# Mutating a nanobody against IagB

The target is the type III secretion system invasion protein IagB: MRRWLFLLVLLSQSALANCWDRAAHYYHVDPWLLYAIAHVESGMNPYAVGQNSDGTRDVGLMQINSSHFPALKRQGIDEYRLTMEPCTSVMVGASILSDMIKVYGNNWEAVGAYNAGLKPENFPRRMVYARKVWRQYQQIKQRAHERAPG

The starting nanobody, numbered sequentially rather than by an antibody scheme: QVQLVESGGGLAQAGGSLRLSCAASGRISSDIIMAWFRQPPGKEREFVAAGRWSGSTTYYADSVKGRFTISRDNAKNTVYLQMNSLKPEDTAVYYCAAFDTDLRYPEGELTYWGQGTQVTVSS

In silico complex, binder last:
């Protein structure tokens, strides 16, 4: 029983990695970065919902802001799919990160913009968020290294 | 690793000017963002200005926009804060910071800080 449960956990992690890897490959972003963003945004909870002071909300594993919903709906992606299909949330999150990279380059300010957006006055908020993701990124990569077959 | 040394602080009269310098040494990449923060007496550290080491992108806090200018001299690895039209409210310890935004070097620190330099503006 315990050996089968251990194998199921390993297979589940591999399936999750494939979803992240596919989104990262399609949008040319680092898959470890997407993992780190999901940890910071939702704690890996696909049902997370955050409320914002401007009346918008953040939905799902990657905390997709409701300002994106009109465009996503035209692509057949509604709020239900963002919560019930974690890989759809990952794909949309990777798309958003890719857009930030087009603006700032492939660097930590682009990562900060995933949360804090593009307004010049938000530079310090971008870097505060980037540091949260950076800490998760290092922790995730350290844990993956420790679990690697030796 | 980046080391930062501020200079140019001191006493100024209201309406006057000062120029702060931040000399950077160590590993300097094109992805570094140089910034100035300040800590007024009894208050939290607050953002003042930032600029990318490469390119022309600059950011300013609303309280200093139009009065302060960030610039750099890449040959000297130095960033400047030109402070004009100084007010007593500008009195603070000013800190230089470097944000190493390069994704290729994750083992370093994201942010490096200088020791600070005192600016005092009298009325």
């Amino acid at each position: 029983m315990r050996r089968w449960l251990f194998l199921l956990v390993l297979l589940s992690q591999s399936a999750l990695a494939n979803c992240w890897d596919r989104a990262a490959h399609y949008y040319h972003v680092d898959p470890w970065l997407l993992y780190a963003i999901a940890h910071v945004e939702s704690g890996m909870n696909p049902y997370a919902v955050g409320q914002n002071s401007d009346g918008t909300r953040d939905v799902g594993l990657m905390q997709i802001n409701s300002s994106h919903f009109p465009a996503l709906k035209r692509q057949g992606i509604d709020e239900y799919r963002l919560t019930m299909e974690p890989c759809t949330s990952v794909m949309v999150g990777a798309s958003i990160l890719s857009d930030m990279i087009k603006v700032y380059g492939n660097n930590w300010e682009a990562v900060g913009a995933y949360n804090a957006g593009l307004k010049p006055e938000n530079f310090p908020r971008r870097m505060v968020y980037a540091r949260k993701v950076w800490r998760q990124y290092q922790q995730i990569k350290q844990r993956a290294h420790e679990r690697a077959p030796g | 690793q980046v080391q930062l040394v501020e200079s140019g602080g001191g006493l100024a009269q209201a309406g006057g000017s000062l120029r702060l310098s931040c000399a950077a040494s160590g590993r300097i990449s094109s992805d570094i963002i140089m910034a100035w923060f300040r800590q007024p007496p009894g208050k939290e550290r607050e953002f003042v200005a930032a600029g990318r080491w490469s390119g022309s992108t600059t950011y300013y806090a609303d309280s200093v926009k139009g009065r302060f200018t960030i610039s750099r001299d890449n040959a000297k690895n130095t960033v400047y804060l030109q402070m004009n039209s100084l007010k007593p409210e500008d009195t603070a310890v000013y800190y230089c910071a470097a944000f190493d935004t390069d994704l290729r070097y994750p083992e370093g620190e994201l942010t490096y800080w200088g020791q600070g330099t005192q600016v005092t503006v009298s009325s």

Every structure and binding outcome here is a computed prediction, untested by experiment.

## 1. Positions 99 and 102

The first variant changes the binder's F to V at position 99 and D to F at position 102, both in CDR3. F99 rests against the target's F123 and M127, while D102 grazes its W108. What is the expected affinity change?

A large decrease. No reliable bound structure emerges. Valine may be too short to cover that hydrophobic patch, but either mutation could be responsible.

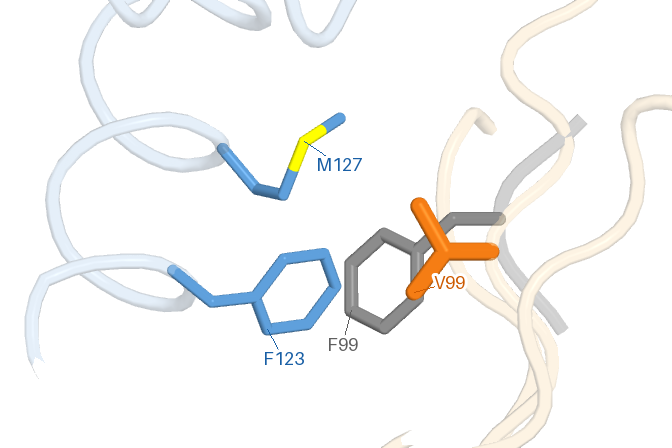
F to V at position 99 near target F123 and M127, with the old side chain gray, the new one orange and target residues blue. Dashes in these pictures mark polar contacts in a single prediction; the text follows the consensus of the predictions, so the two can differ.

## 2. Positions 52 and 101

Next come R to L at position 52 and T to F at position 101. R52, in CDR2, forms a salt bridge with target E109. T101, in CDR3, sits against target N107 and W108, sharing a backbone hydrogen bond with the latter. Would the modelled complex be more or less stable?

Much less stable. The binder cannot be placed with confidence. Losing the charge pair and crowding a close backbone contact are both plausible causes.

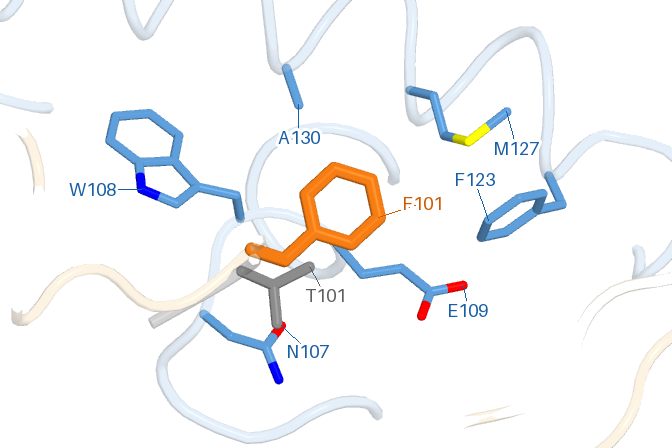
T to F at position 101, with target residues including N107, W108 and F123.

## 3. Positions 52 and 102

This variant has R to P at position 52, the partner of target E109, and D to G at position 102, which brushes target W108. Is predicted binding lost?

Yes, it declines sharply, leaving no trustworthy arrangement to inspect. Proline restricts a backbone and glycine loosens it, so altered loop shapes may compound the missing salt bridge.

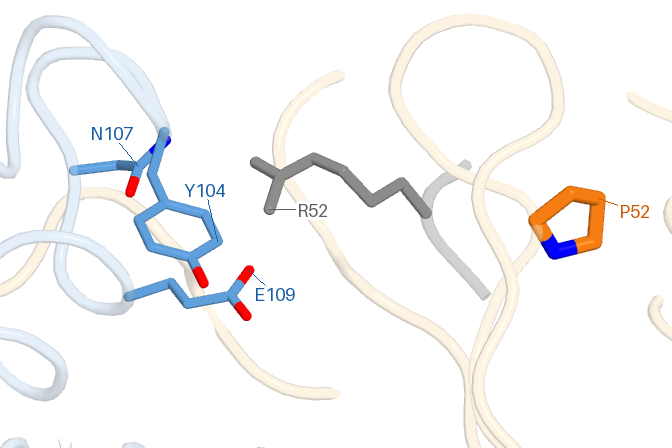
R to P at position 52, laid onto the earlier design's pose beside target Y104, N107 and E109.

## 4. Positions 102 and 110

Here D to N at position 102 accompanies L to G at position 110. D102 only skims target W108, whereas L110, also in CDR3, nestles against target W108, R131 and W134. True or false: predicted binding changes very little.

False; it deteriorates badly. The binder's placement becomes uncertain. Glycine has no side chain to offer the two tryptophans, a likely cost, though it is not tested alone.

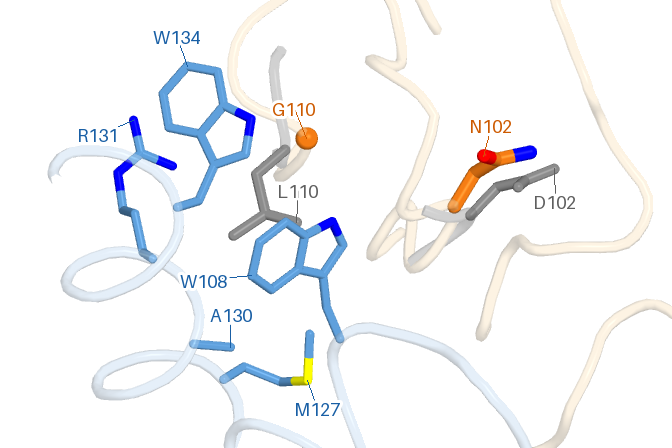
L to G at position 110 and D to N at position 102, with target W108, R131 and W134.

## 5. Position 102

Now the light contact with target W108 is changed on its own, through D to Y at position 102. What should happen to computed affinity?

It falls. Y102 makes a backbone hydrogen bond to target W108, but binder P106 loses its own to target Q138. The larger residue may shift the loop, trading one bond for another.

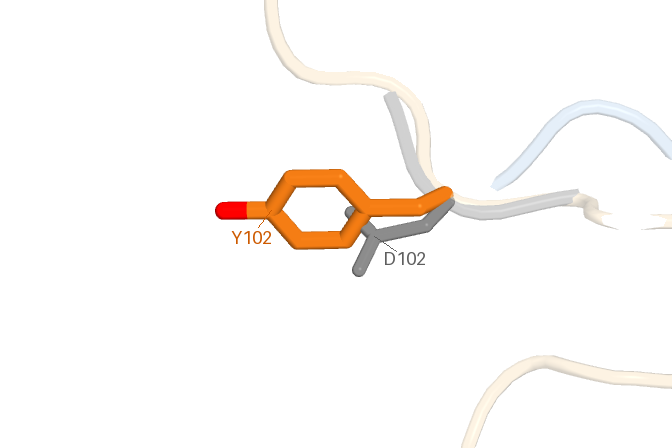
D to Y at position 102, with no target residue close enough to draw.

## 6. Positions 50, 106 and 107

The mutations are A to F at position 50, P to L at position 106 and E to Q at position 107. In CDR2, A50 touches target F123. In CDR3, P106 meets target Y137 and bonds to Q138, which binder E107 just reaches. Would the predicted complex gain or lose stability?

It would lose stability, so the starting design remains the incumbent. F50 and L106 keep the old contacts, and L106 adds target K141. However, binder Y59 lets go of target E109 and F123, and binder R52 approaches the similarly charged target R126. Extra bulk may be displacing the binder.

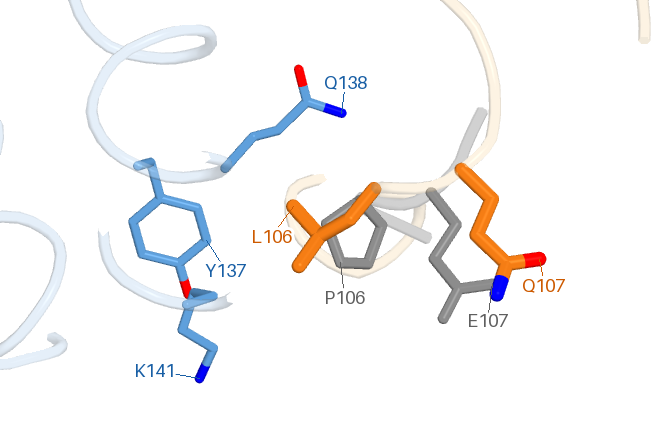
P to L at position 106 and E to Q at position 107, near target Y137, Q138 and K141.

## 7. Position 111

T111, late in CDR3, makes only glancing contact with target R131. Is predicted binding lost with T to E at position 111?

No, it's gained, and this variant becomes the incumbent. E111 forms a salt bridge with R131. Glutamate's longer reach and negative charge probably explain the gain.

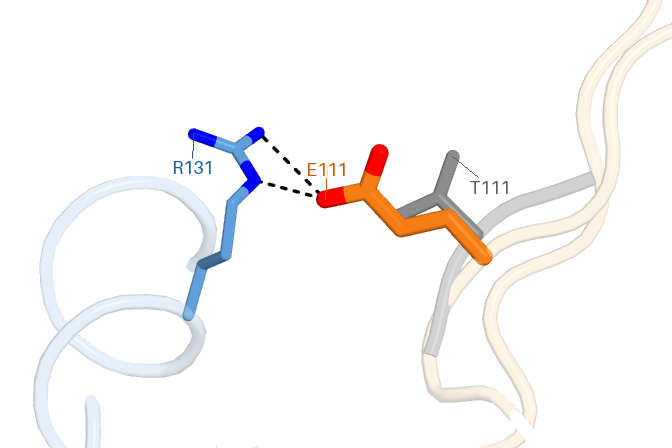
T to E at position 111 beside target R131.

## 8. Position 111 again

E to R at position 111 reverses the charge of the residue paired with target R131. True or false: computed binding stays close to the incumbent's.

False; it weakens, and E111 stays. R111 lies against R131, and binder L110 picks up target A130, but repulsion between the two arginines, in place of a salt bridge, likely outweighs that packing.

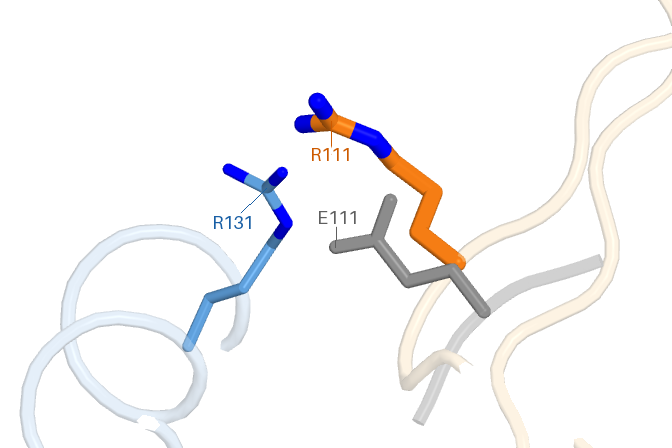
E to R at position 111 beside target R131.

## 9. Positions 52 and 106

This variant combines R to Y at position 52 with P to A at position 106. R52 pairs with target E109, while P106 contacts target Y137 and Q138. Which way is affinity expected to move?

Upward, and both mutations carry forward. Y52 leans on target E109 and hydrogen-bonds to both it and N107, while A106 merely brushes target Q138 and K141. Tyrosine's ring and hydroxyl may more than replace the salt bridge, although neither mutation is tested separately.

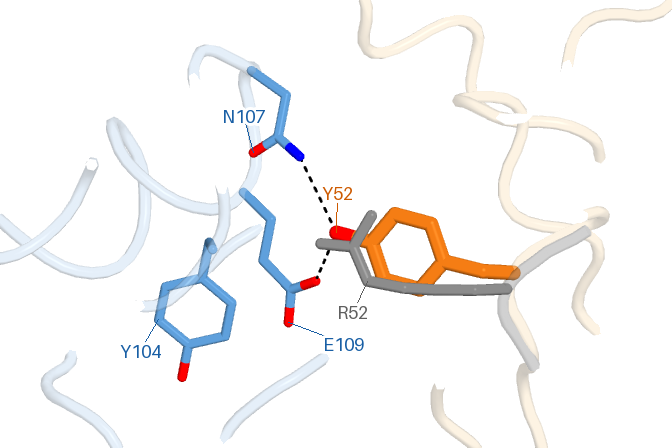
R to Y at position 52 among target Y104, N107 and E109.

## 10. Position 52

Y52 now engages target N107 and E109. With Y to E at position 52, would the modelled complex be more or less stable?

Far less stable. E52 makes no lasting contact, and binder L103 loses its touch on target L33. Glutamate lacks the ring and is probably repelled by target E109.

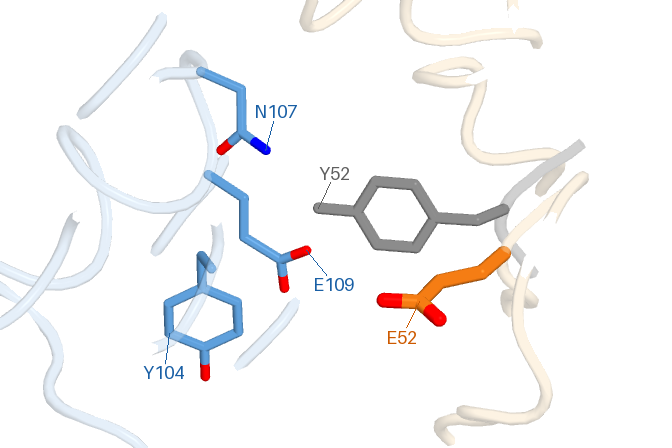
Y to E at position 52 among target Y104, N107 and E109.

## 11. Positions 30, 103 and 104

The mutations are S to D at position 30 in CDR1, plus L to I at position 103 and R to T at position 104 in CDR3. Only L103 has steady target contacts, with L33, N106, N107 and W108. Does predicted binding suffer?

No, it improves, and all three join the incumbent. I103 trades target L33 for Y137 and keeps the rest, while D30 and T104 still make no steady contact. Isoleucine's shape may fit better, or the binder's more negative charge may help. The contacts cannot settle which.

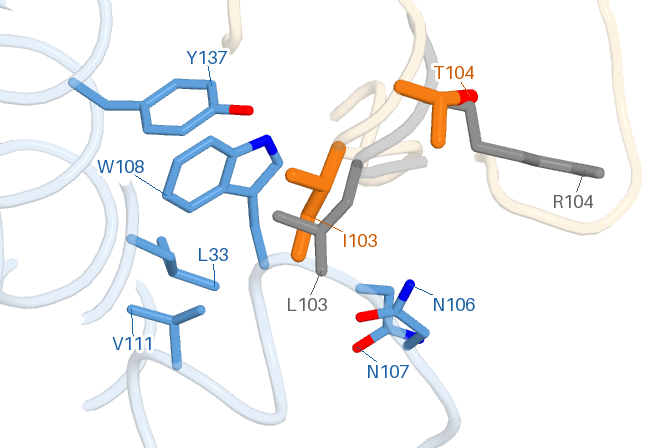
L to I at position 103 and R to T at position 104, with target residues including L33, W108 and Y137.

## 12. Positions 103, 104 and 111

Next are I to L at position 103, T to L at position 104 and E to W at position 111. I103 touches target N106 through W108 and Y137, T104 has no steady partner, and E111 pairs with target R131. True or false: predicted binding hardly moves.

False; it drops steeply. L103 gives up Y137, and W111 lies against target M127 instead of R131. The binder's own E109 now pairs with R131, apparently without making up for the losses.

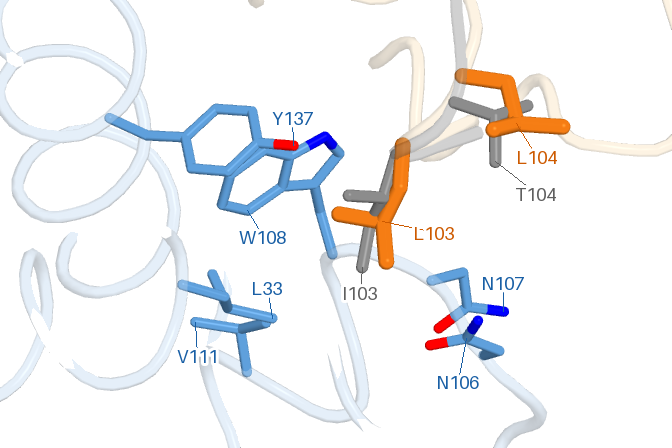
I to L at position 103 and T to L at position 104, near target N106, N107, W108 and Y137.

## 13. Position 103

I to W at position 103 enlarges the residue lying against target N106, N107, W108 and Y137. What is the expected effect on affinity?

A decrease. W103 adds target L33, I101 and V111 but loses Y137. Touching more residues need not mean fitting better, and the ring may be too bulky here.

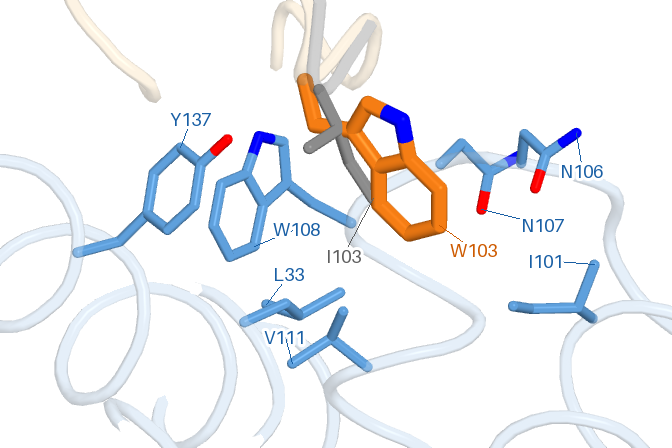
I to W at position 103, with target residues including L33, I101, V111 and Y137.

## 14. Positions 100 and 111

This variant neutralizes two CDR3 acids, with D to T at position 100 and E to Q at position 111. D100 grazes target W108, and E111 holds the salt bridge to target R131. Would the computed complex become more or less stable?

Less stable. T100 still grazes W108, and Q111 touches R131 without a charge pair. The binder's E109 takes over that bridge, among other new contacts, but Y52 loses its bond to target N107 and I103 leaves target Y137. The result fits a preference for glutamate at 111, though position 100 may contribute.

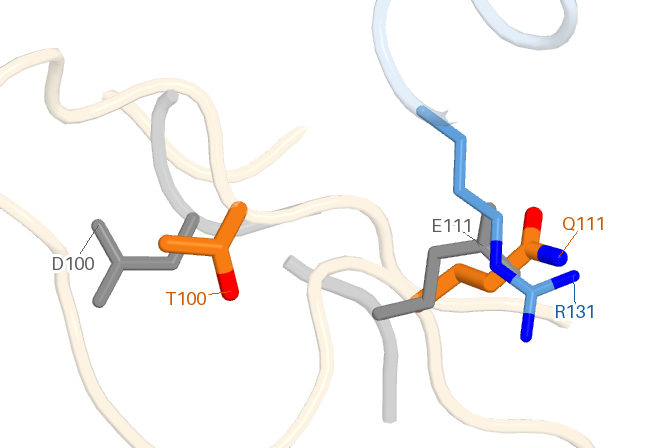
E to Q at position 111 and D to T at position 100, with target R131.

## 15. Positions 50, 102 and 110

Here the mutations are A to S at position 50, D to N at position 102 and L to V at position 110. A50 meets target F123, D102 skims target W108, and L110 contacts target W108, R131 and W134. Is binding predicted to be lost?

Yes, it falls a long way, and no dependable complex is modelled. A polar serine beside F123 and a shorter side chain by the tryptophans could both weaken hydrophobic packing, but their effects cannot be separated from that of N102.

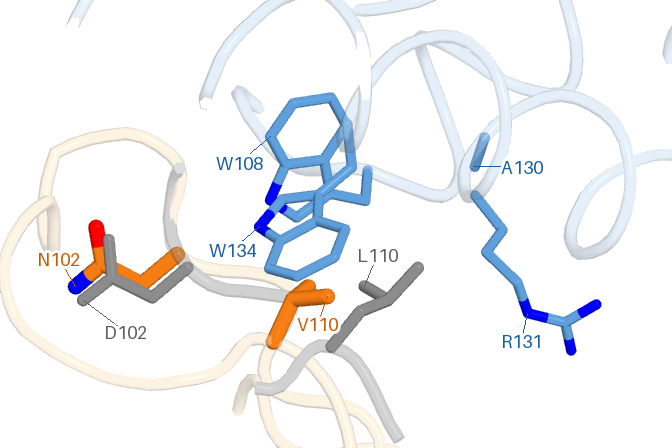
L to V at position 110 and D to N at position 102, with target W108, R131 and W134.

## What IagB wants from a binder

The best design is variant 11, which carries D30, Y52, I103, T104, A106 and E111. Its interface is confidently modelled, and its predicted binding is far better than the starting design's.

Its sequence is: QVQLVESGGGLAQAGGSLRLSCAASGRISDDIIMAWFRQPPGKEREFVAAGYWSGSTTYYADSVKGRFTISRDNAKNTVYLQMNSLKPEDTAVYYCAAFDTDITYAEGELEYWGQGTQVTVSS

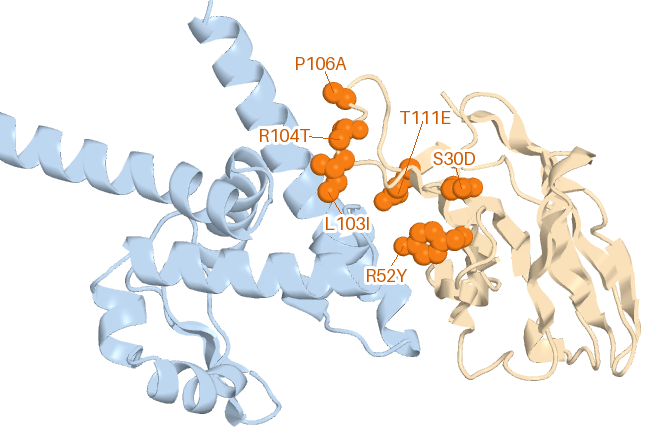
The final complex, with IagB pale blue, the binder pale orange and side chains that differ from the start as orange spheres.

The predictions favor hydrophobic cover for target F123, supplied by binder I33, F47, A50, Y59 and F99. Around target W108, they favor T101 with its backbone hydrogen bond, a medium-sized hydrophobic side chain such as isoleucine at 103, and leucine at 110. The preferred polar partners are tyrosines at 52 and 59 for target E109, and glutamate at 111 for target R131.

Single mutations argue against glutamate at 52, arginine at 111, tyrosine at 102 and tryptophan at 103. Shrinking F99 or L110, or enlarging A50 or T101, also looks unfavorable, though that evidence comes only from combined mutations.